# Recognition of an Arm DNA-binding domain by a helical minibinder

The surface covered by the binder was a stretch of β-strands with flanking loops, rich in lysine and arginine and broken by a small hydrophobic patch. It belonged to an Arm DNA-binding domain-containing protein from Burkholderia.

Target sequence: MKFDANKIRRMVQGTDEPIDGFAGLRISAGAKRRAWVYRYKSPLDGKMKQIKLGEWPVMPFSAAVTAWEEQREIRSSGLDVALNRKLERERLLEQQREAAKPPYTVKMACRE

Starting minibinder, 69 residues: LDEDDYAELDYYIDGLEDAFEGLMDTAAAGSSRSNRRKTREAYRYFIKQLRKVIRLLYRIRRKMLRAAQ

Predicted starting complex, target first:
Amino acid sequence: MKFDANKIRRMVQGTDEPIDGFAGLRISAGAKRRAWVYRYKSPLDGKMKQIKLGEWPVMPFSAAVTAWEEQREIRSSGLDVALNRKLERERLLEQQREAAKPPYTVKMACRE
Amino acid sequence: LDEDDYAELDYYIDGLEDAFEGLMDTAAAGSSRSNRRKTREAYRYFIKQLRKVIRLLYRIRRKMLRAAQ
Repeated sequence: MKFDANKIRRMVQGTDEPIDGFAGLRISAGAKRRAWVYRYKSPLDGKMKQIKLGEWPVMPFSAAVTAWEEQREIRSSGLDVALNRKLERERLLEQQREAAKPPYTVKMACRE
Repeated sequence: LDEDDYAELDYYIDGLEDAFEGLMDTAAAGSSRSNRRKTREAYRYFIKQLRKVIRLLYRIRRKMLRAAQ
């Protein structure tokens, strides 16, 4: 949806709506609250997650967009961290193959 | 747990708190037939939000158990 205060006031509890032009930015209606929400695919585990940015109308639309931009930037940095962990894990597994059959568990290596 | 898991849990807890406040508002409004229906609807909504929190905690528990092995 485009931002419209009257539509937000009228939202049915248990529903949420995406905001056009801002990928992952949504407005969520509860019993009493209207919350700005950021929905994204986590770079750390690849799962869809949702976090609260603030409450409308205390947090107006312009502030919600600013918070949304900040959270997207954090997740962009997390993509770099996740990629580096995958590369380091792959390097460690290659070392293990060359060093013979280690007793080292895959679960510990996969964590990194 | 990663930072995203903590933030997601905070969001679901916030939704549960909101639902509880809505339910308590119906308790304060008296015992008319119309209000009893509203209370039952608010109770169902609260339980729905609670189930969301429980499912998230179950997913987090599974993630923690997998990491511990």

The binder's first helix laid a row of acidic side chains along this surface. Near one end, its Asp4 met target Tyr40, Ser42 and Arg75. In the middle, its Tyr11 rested on the strands, and farther along its Asp18 engaged the target loop from Gly30 to Arg33. The second helix reached the edges of the site.

All structures and effects on binding described here came from computation, not from experiment. Each round mutated the running best and was judged against it.

## The strands and their flanking loops

Round 1 introduced E8K, reversing the charge of a glutamate that lay against target Lys49. The mutation was expected neither to help nor to hurt, and was set aside. Lys8 found no lasting partner, and the binder shifted, losing some strand contacts while its Glu3 reached target Lys86 and Arg89. These changes may have offset one another.

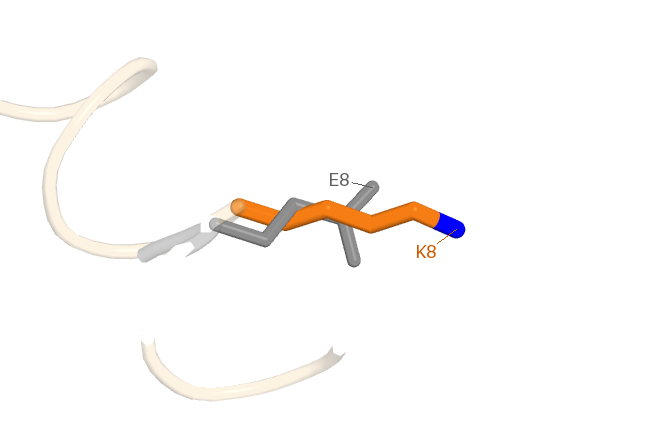
E8K, with the old binder laid onto the new pose and no target residue near enough to draw; close-ups show the old side chain in gray, the new in orange and target residues in blue. Dashes in these pictures mark polar contacts in a single prediction; only those that persist from model to model count as bonds in the text.

In round 2, Y45W enlarged a second-helix ring that touched target Gln13, Gly14 and Ala31. Predicted binding hardly moved, so tyrosine stayed. Tryptophan still covered Gln13 and Gly14 but not Ala31, suggesting that the extra ring area found nothing useful to bury.

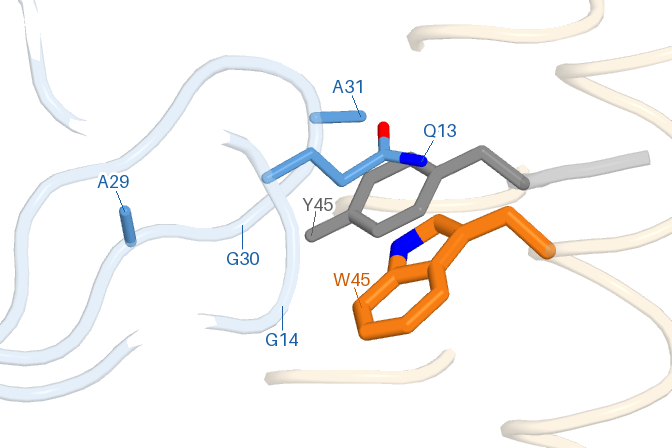
Y45W beside target Gln13, Gly14 and Ala29 to Ala31.

Round 3 paired D2K with D18A. Binder Asp2 had leaned on target Leu44, while Asp18 had hydrogen-bonded to the backbone of target Ala31, Lys32 and Arg33. The pair was expected to hurt greatly and was dropped. The binder could no longer be placed reliably. Alanine cannot accept hydrogen bonds through its side chain, which offered a plausible cause, although D2K may have contributed.

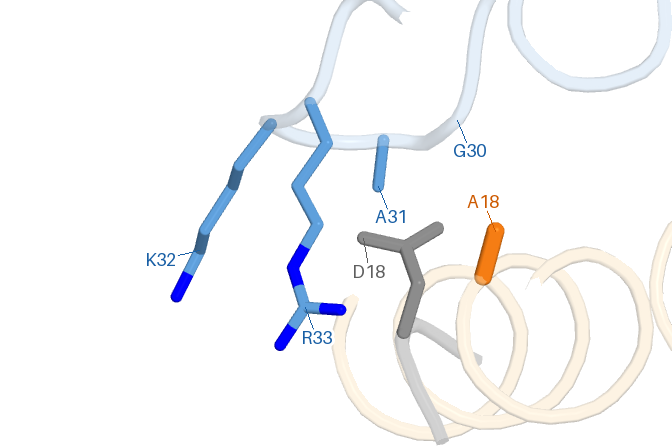
D18A at the target loop from Gly30 to Arg33.

Round 4 combined E8G, removing the side chain that rested on target Lys49, with E17Q, at a glutamate that only grazed target Arg33. No appreciable effect was expected, and neither was kept. Gly8 brushed target Gln50, and Gln17 remained marginal. Neither acid seemed essential in this design.

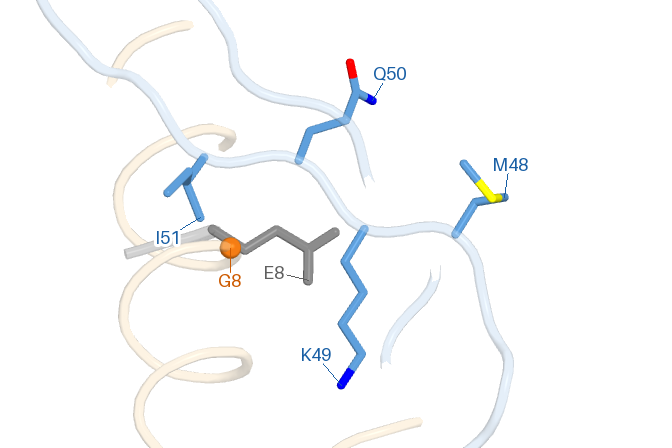
E8G beside target Met48, Lys49, Gln50 and Ile51.

Round 5 made E8G alone, again giving up the packing against target Lys49. The prediction was level with the starting design, which remained the running best. As in rounds 2 and 4, binder Tyr11 lost its hydrogen bond to target Ser28, apparently at little cost.

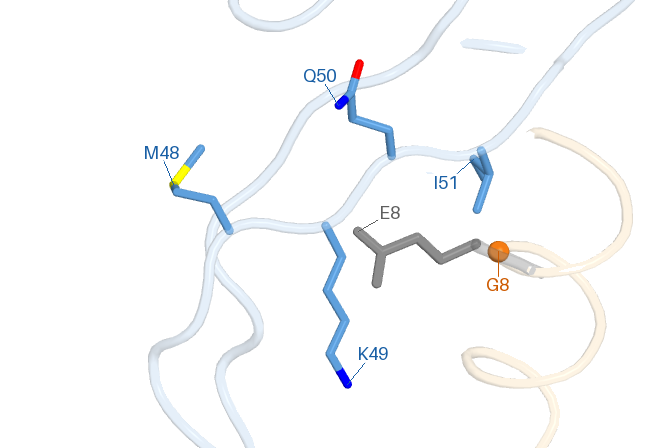
E8G alone, facing the target strand from Met48 to Ile51.

Round 6 brought D4S, E21I, Y45V and R66E. Binder Asp4 had bonded to target Tyr40, Ser42 and Arg75, and Glu21 had paired with target Arg33. Tyr45 had covered target Gln13 and Gly14, and Arg66 had sat near the like charge of target Lys47. Together the mutations were expected to hurt severely, and they were discarded. No dependable binding arrangement emerged. Losing contacts at both ends of the first helix probably outweighed any relief of repulsion.

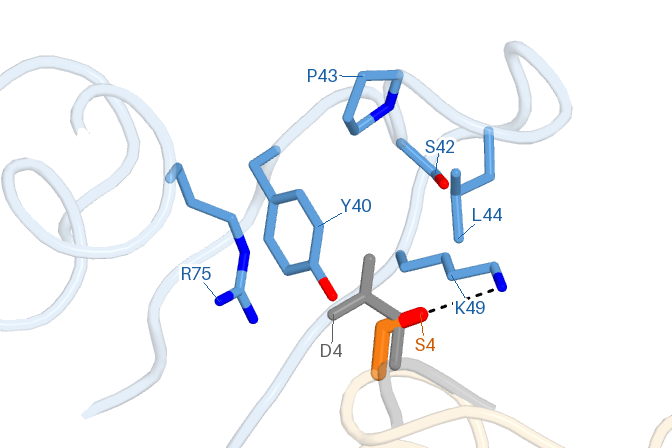
D4S among target Tyr40, Ser42, Pro43, Leu44, Lys49 and Arg75.

## The rim and the basic loop

Round 7 tested Y12Q and R59Y. Binder Tyr12 had no consistent partner, and Arg59 just reached target Lys47. This pair was expected to help, and it became the running best. Tyr59 hydrogen-bonded to target Asp45 and lay against Lys47, while binder Glu8 gained hydrogen bonds to the backbone of target Gln50. Gln12 stayed clear of the target. Replacing a positive charge beside a lysine with a polar aromatic ring was the likelier benefit, though neither mutation was tested alone.

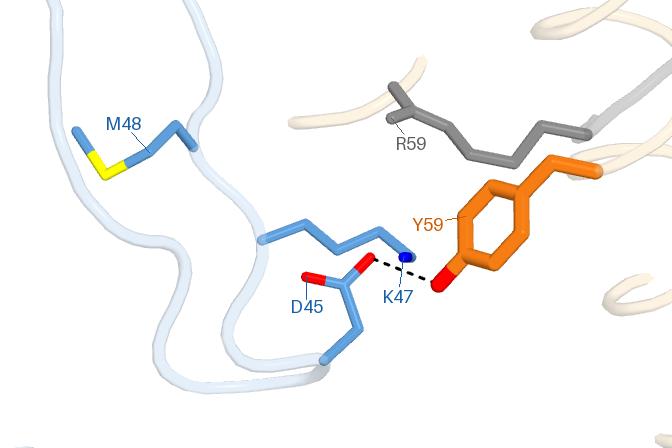
R59Y beside target Asp45, Lys47 and Met48.

In round 8, D18E lengthened the acid that held the backbone of target Ala31 to Arg33. The extra methylene was expected to hurt, so aspartate was retained. Glu18 made the same loop contacts, but binder Glu8 lost its backbone-to-backbone bond with target Gln50, and binder Glu17 lost a salt bridge to target Arg33. Accommodating the longer side chain may have displaced the helix slightly.

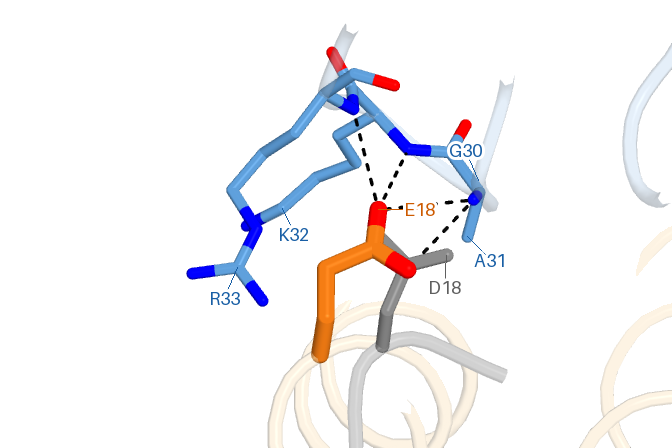
D18E against target Gly30, Ala31, Lys32 and Arg33.

Round 9 made E3V, Y11V, D18Y and E21T. In the running best, Glu3 and Glu21 formed salt bridges to target Arg85 and Arg33, respectively. Tyr11 touched target Ser28, Val37 and Gln50, and Asp18 held the basic loop. The set was expected to hurt badly and was rejected. Its position on the target was uncertain, perhaps because three acids and the central ring had gone at once.

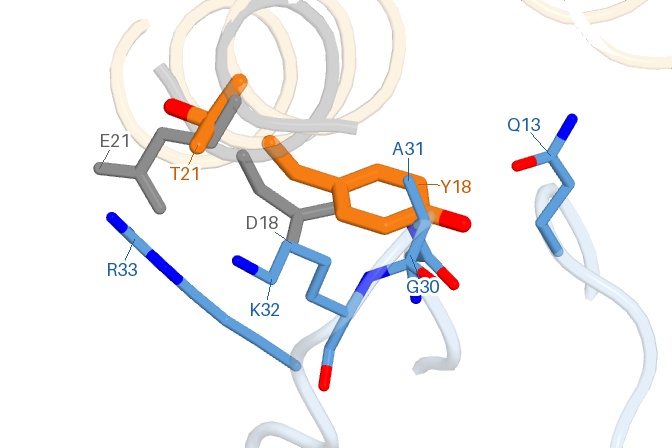
D18Y and E21T, with the variant laid onto the earlier pose, near target Gln13 and Gly30 to Arg33.

## The middle of the first helix and the periphery

Round 10 used A7G to remove a methyl group that pressed on target Ile51. The mutation was expected to help and was carried forward. Gly7 only skimmed target Gln50 and Ile51, and no new contact explained the gain. Glycine usually destabilizes a helix, but here it may have eased a tight approach to the strand.

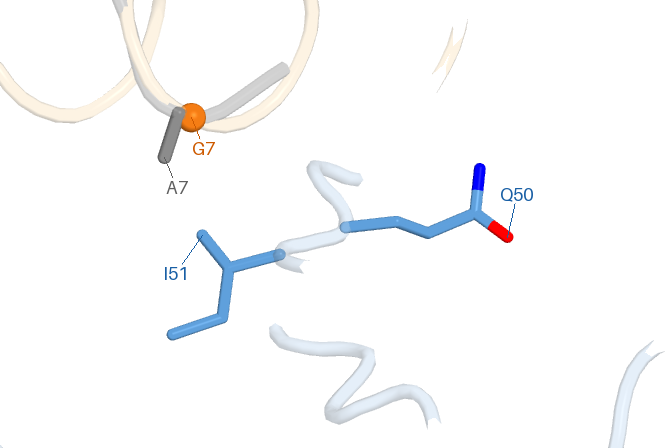
A7G opposite target Gln50 and Ile51.

Round 11 introduced E8S and Y45S. Binder Glu8 had lain on target Lys49 and bonded to the Gln50 backbone, while Tyr45 had covered target Gln13 and Gly14. The two serines were expected to hurt greatly and were not kept. Both made only glancing contact, and gains at binder Tyr11 and Asp18 did not compensate. The earlier tolerance of glycine at position 8 cast suspicion on the lost ring, but Glu8 had since acquired new bonds, so either loss could have mattered.

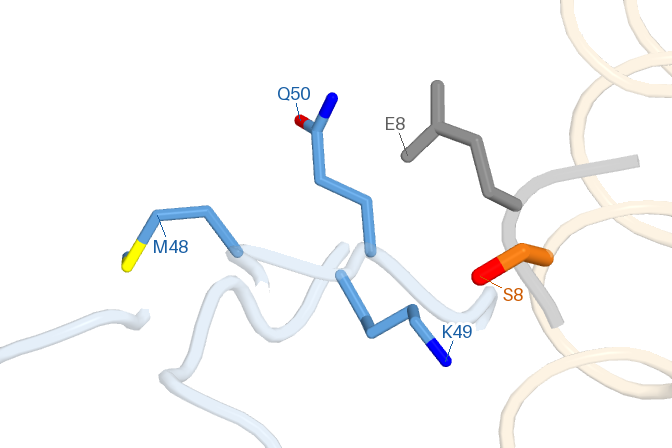
E8S beside target Met48, Lys49 and Gln50.

Round 12 combined E8Y, Y11M, D25S and E41A. Binder Glu8 and Tyr11 had engaged the strands, Asp25 had paired with target Lys32, and Glu41 had grazed target Gln13. This combination, too, was expected to hurt substantially, leaving the running best unchanged. Met11 lay along target Gln50 to Lys52, but Tyr8 found no stable contact, and Ser25 offered Lys32 a hydrogen bond in place of a salt bridge. Weaker charge complementarity was one possible cause.

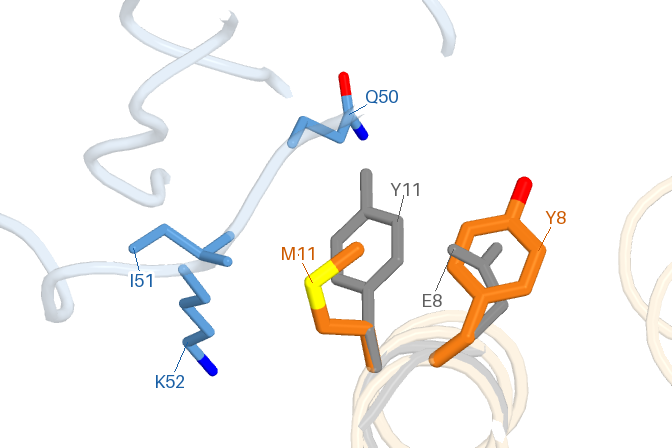
Y11M and E8Y near target Gln50, Ile51 and Lys52, with the old binder laid onto the new pose.

Round 13 placed L65R at a second-helix leucine with no regular target contact. It was expected to make little difference and was not adopted. The arginine likewise found no partner, presumably because it lay outside the interface.

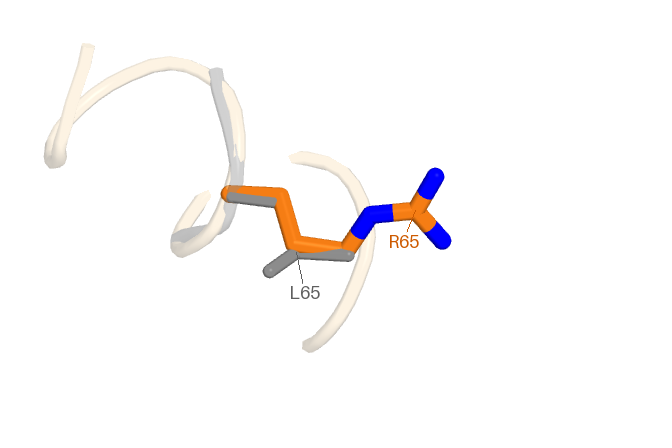
L65R, with the old binder laid onto the new pose and no target residue close enough to draw.

Round 14 joined E3A, E8D and Q12K to L65R. Of the old binder residues, only Glu8 was well engaged, at target Lys49 and Gln50, while Glu3 by then just brushed target Val81. The four mutations were expected to help, and all entered the running best. Asp8 kept the Lys49 packing and a hydrogen bond to the Gln50 backbone, Lys12 lightly touched Gln50, and binder Tyr11 regained contact with target Lys52. The shorter acid may have fitted the strand better, but the credit could not be assigned to one mutation.

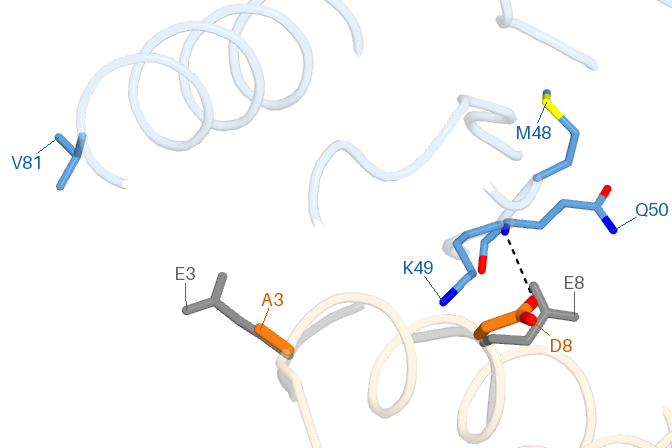
E8D and E3A with target Met48, Lys49, Gln50 and Val81.

## The acidic row and the central ring

Round 15 made D4G, D14E, E17R and E21Q. Binder Asp4 had bonded to target Tyr40, Ser42 and Arg75, and Asp14 had bridged target Arg33 and Lys52. Binder Glu21 had also paired with Arg33, which Glu17 scarcely reached. The mutations were expected to hurt severely and were abandoned. Gly4 made only faint contacts, Glu14 kept the Lys52 salt bridge but lost Arg33, and Gln21 lost Arg33 as well. Weakening both polar sites together probably accounted for the damage.

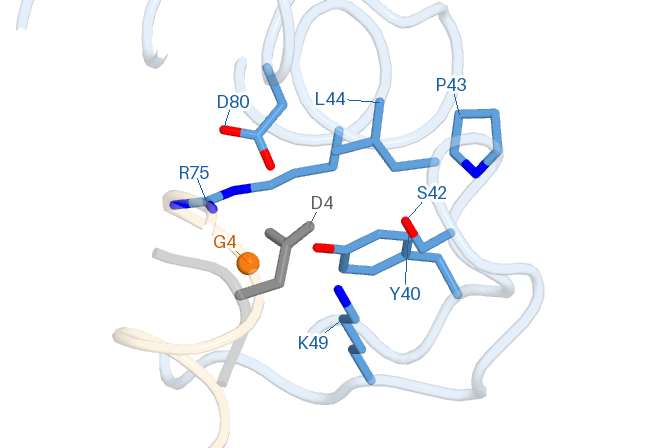
D4G among target Tyr40, Ser42, Pro43, Leu44, Lys49, Arg75 and Asp80.

In round 16, Y11F removed the hydroxyl that bonded to target Ser28 from a ring lying on target Val37 and Gln50 to Lys52. Binding was expected to stay much the same, and tyrosine remained. Phenylalanine preserved the packing on Val37, Gln50 and Lys52, suggesting that the ring mattered more than its hydroxyl.

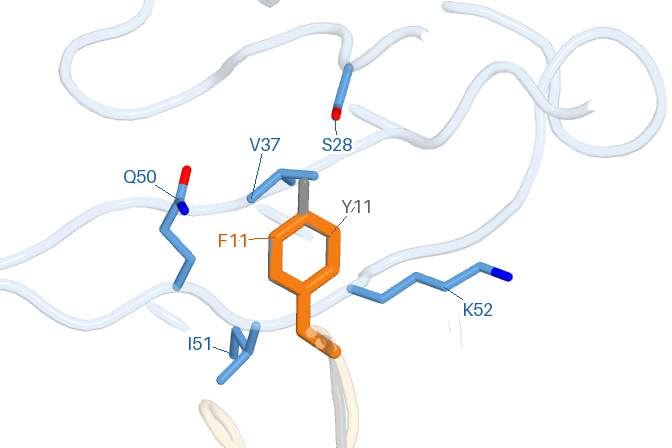
Y11F with target Ser28, Val37 and Gln50 to Lys52, the old binder laid onto the new pose.

Round 17 tested D8T, D18F, E41N and Y45N. Binder Asp8 had bonded to the strand backbone and Asp18 to the basic loop, where it also formed a salt bridge with target Arg33. Tyr45 had covered target Gln13 and Gly14, with Glu41 at the fringe. Expected to hurt greatly, the set was rejected. No trustworthy placement was found, as with every variant lacking an acid at binder position 18, although each of those carried other mutations.

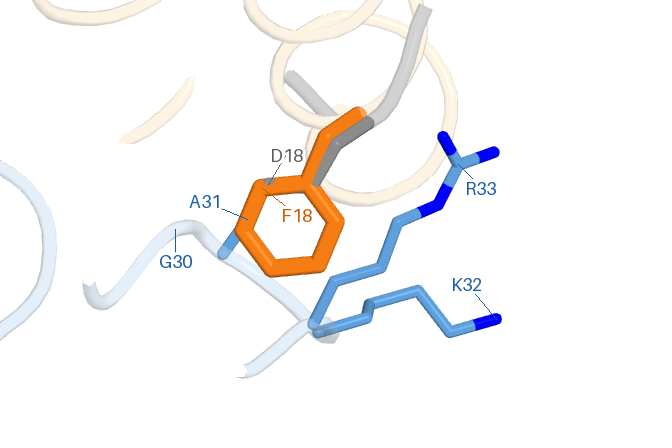
D18F at target Gly30 to Arg33, with the variant laid onto the earlier pose.

Round 18 paired D2N with Y11F. Binder Asp2 had touched target Leu44 near the like charge of target Asp45, and Tyr11 had occupied its patch on the strands. The pair was expected to hurt and was not retained. Asn2 kept the Leu44 contact and gained a hydrogen bond to Asp45, while Phe11 packed as in round 16. Since Y11F alone had been neutral, the cost seemed to come from D2N or from the combination, but the contacts did not explain it.

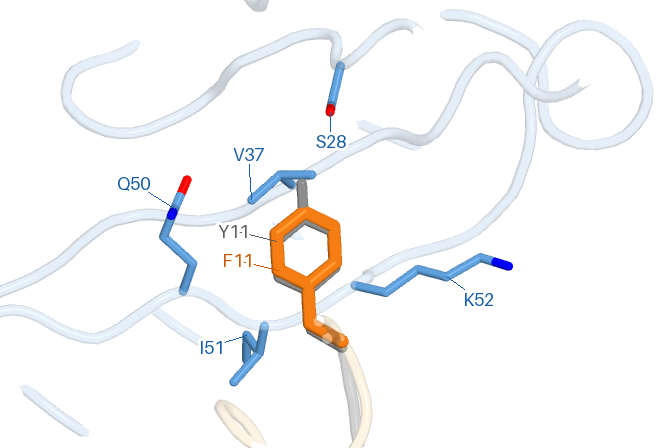
Y11F among target Ser28, Val37, Gln50, Ile51 and Lys52.

## The interface as a whole

The overall best was the design from round 14, carrying E3A, A7G, E8D, Y12K, R59Y and L65R. It was predicted to bind far better than the starting design, and its interface was modelled with confidence.

Final sequence: LDADDYGDLDYKIDGLEDAFEGLMDTAAAGSSRSNRRKTREAYRYFIKQLRKVIRLLYYIRRKMRRAAQ

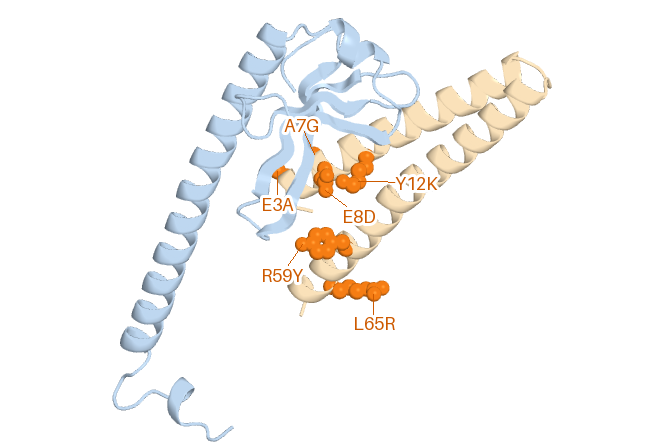
The final complex, with the target in pale blue, the binder in pale orange and the side chains that differ from the start as orange spheres.

The predictions favored a helix presenting acids to this basic surface. Binder Asp18 suited the backbone of the target loop at Ala31 to Arg33, where even glutamate was expected to hurt. Binder Asp4 served target Tyr40, Ser42 and Arg75, while Asp14, Glu21 and Asp25 met the charges of target Lys32, Arg33 and Lys52, though these four acids were only ever changed alongside other residues.

Over the strands, the preferred binder had glycine at position 7, aspartate at 8 and an aromatic ring at 11, with the hydroxyl optional. On its second helix, it kept a ring at 45 over target Gln13 and Gly14 and a tyrosine at 59 beside target Asp45 and Lys47. The choices at 8 and 59 rested on combined mutations. The predictions argued against replacing binder Asp18, stripping several interface acids at once, or shrinking positions 8 and 45 together.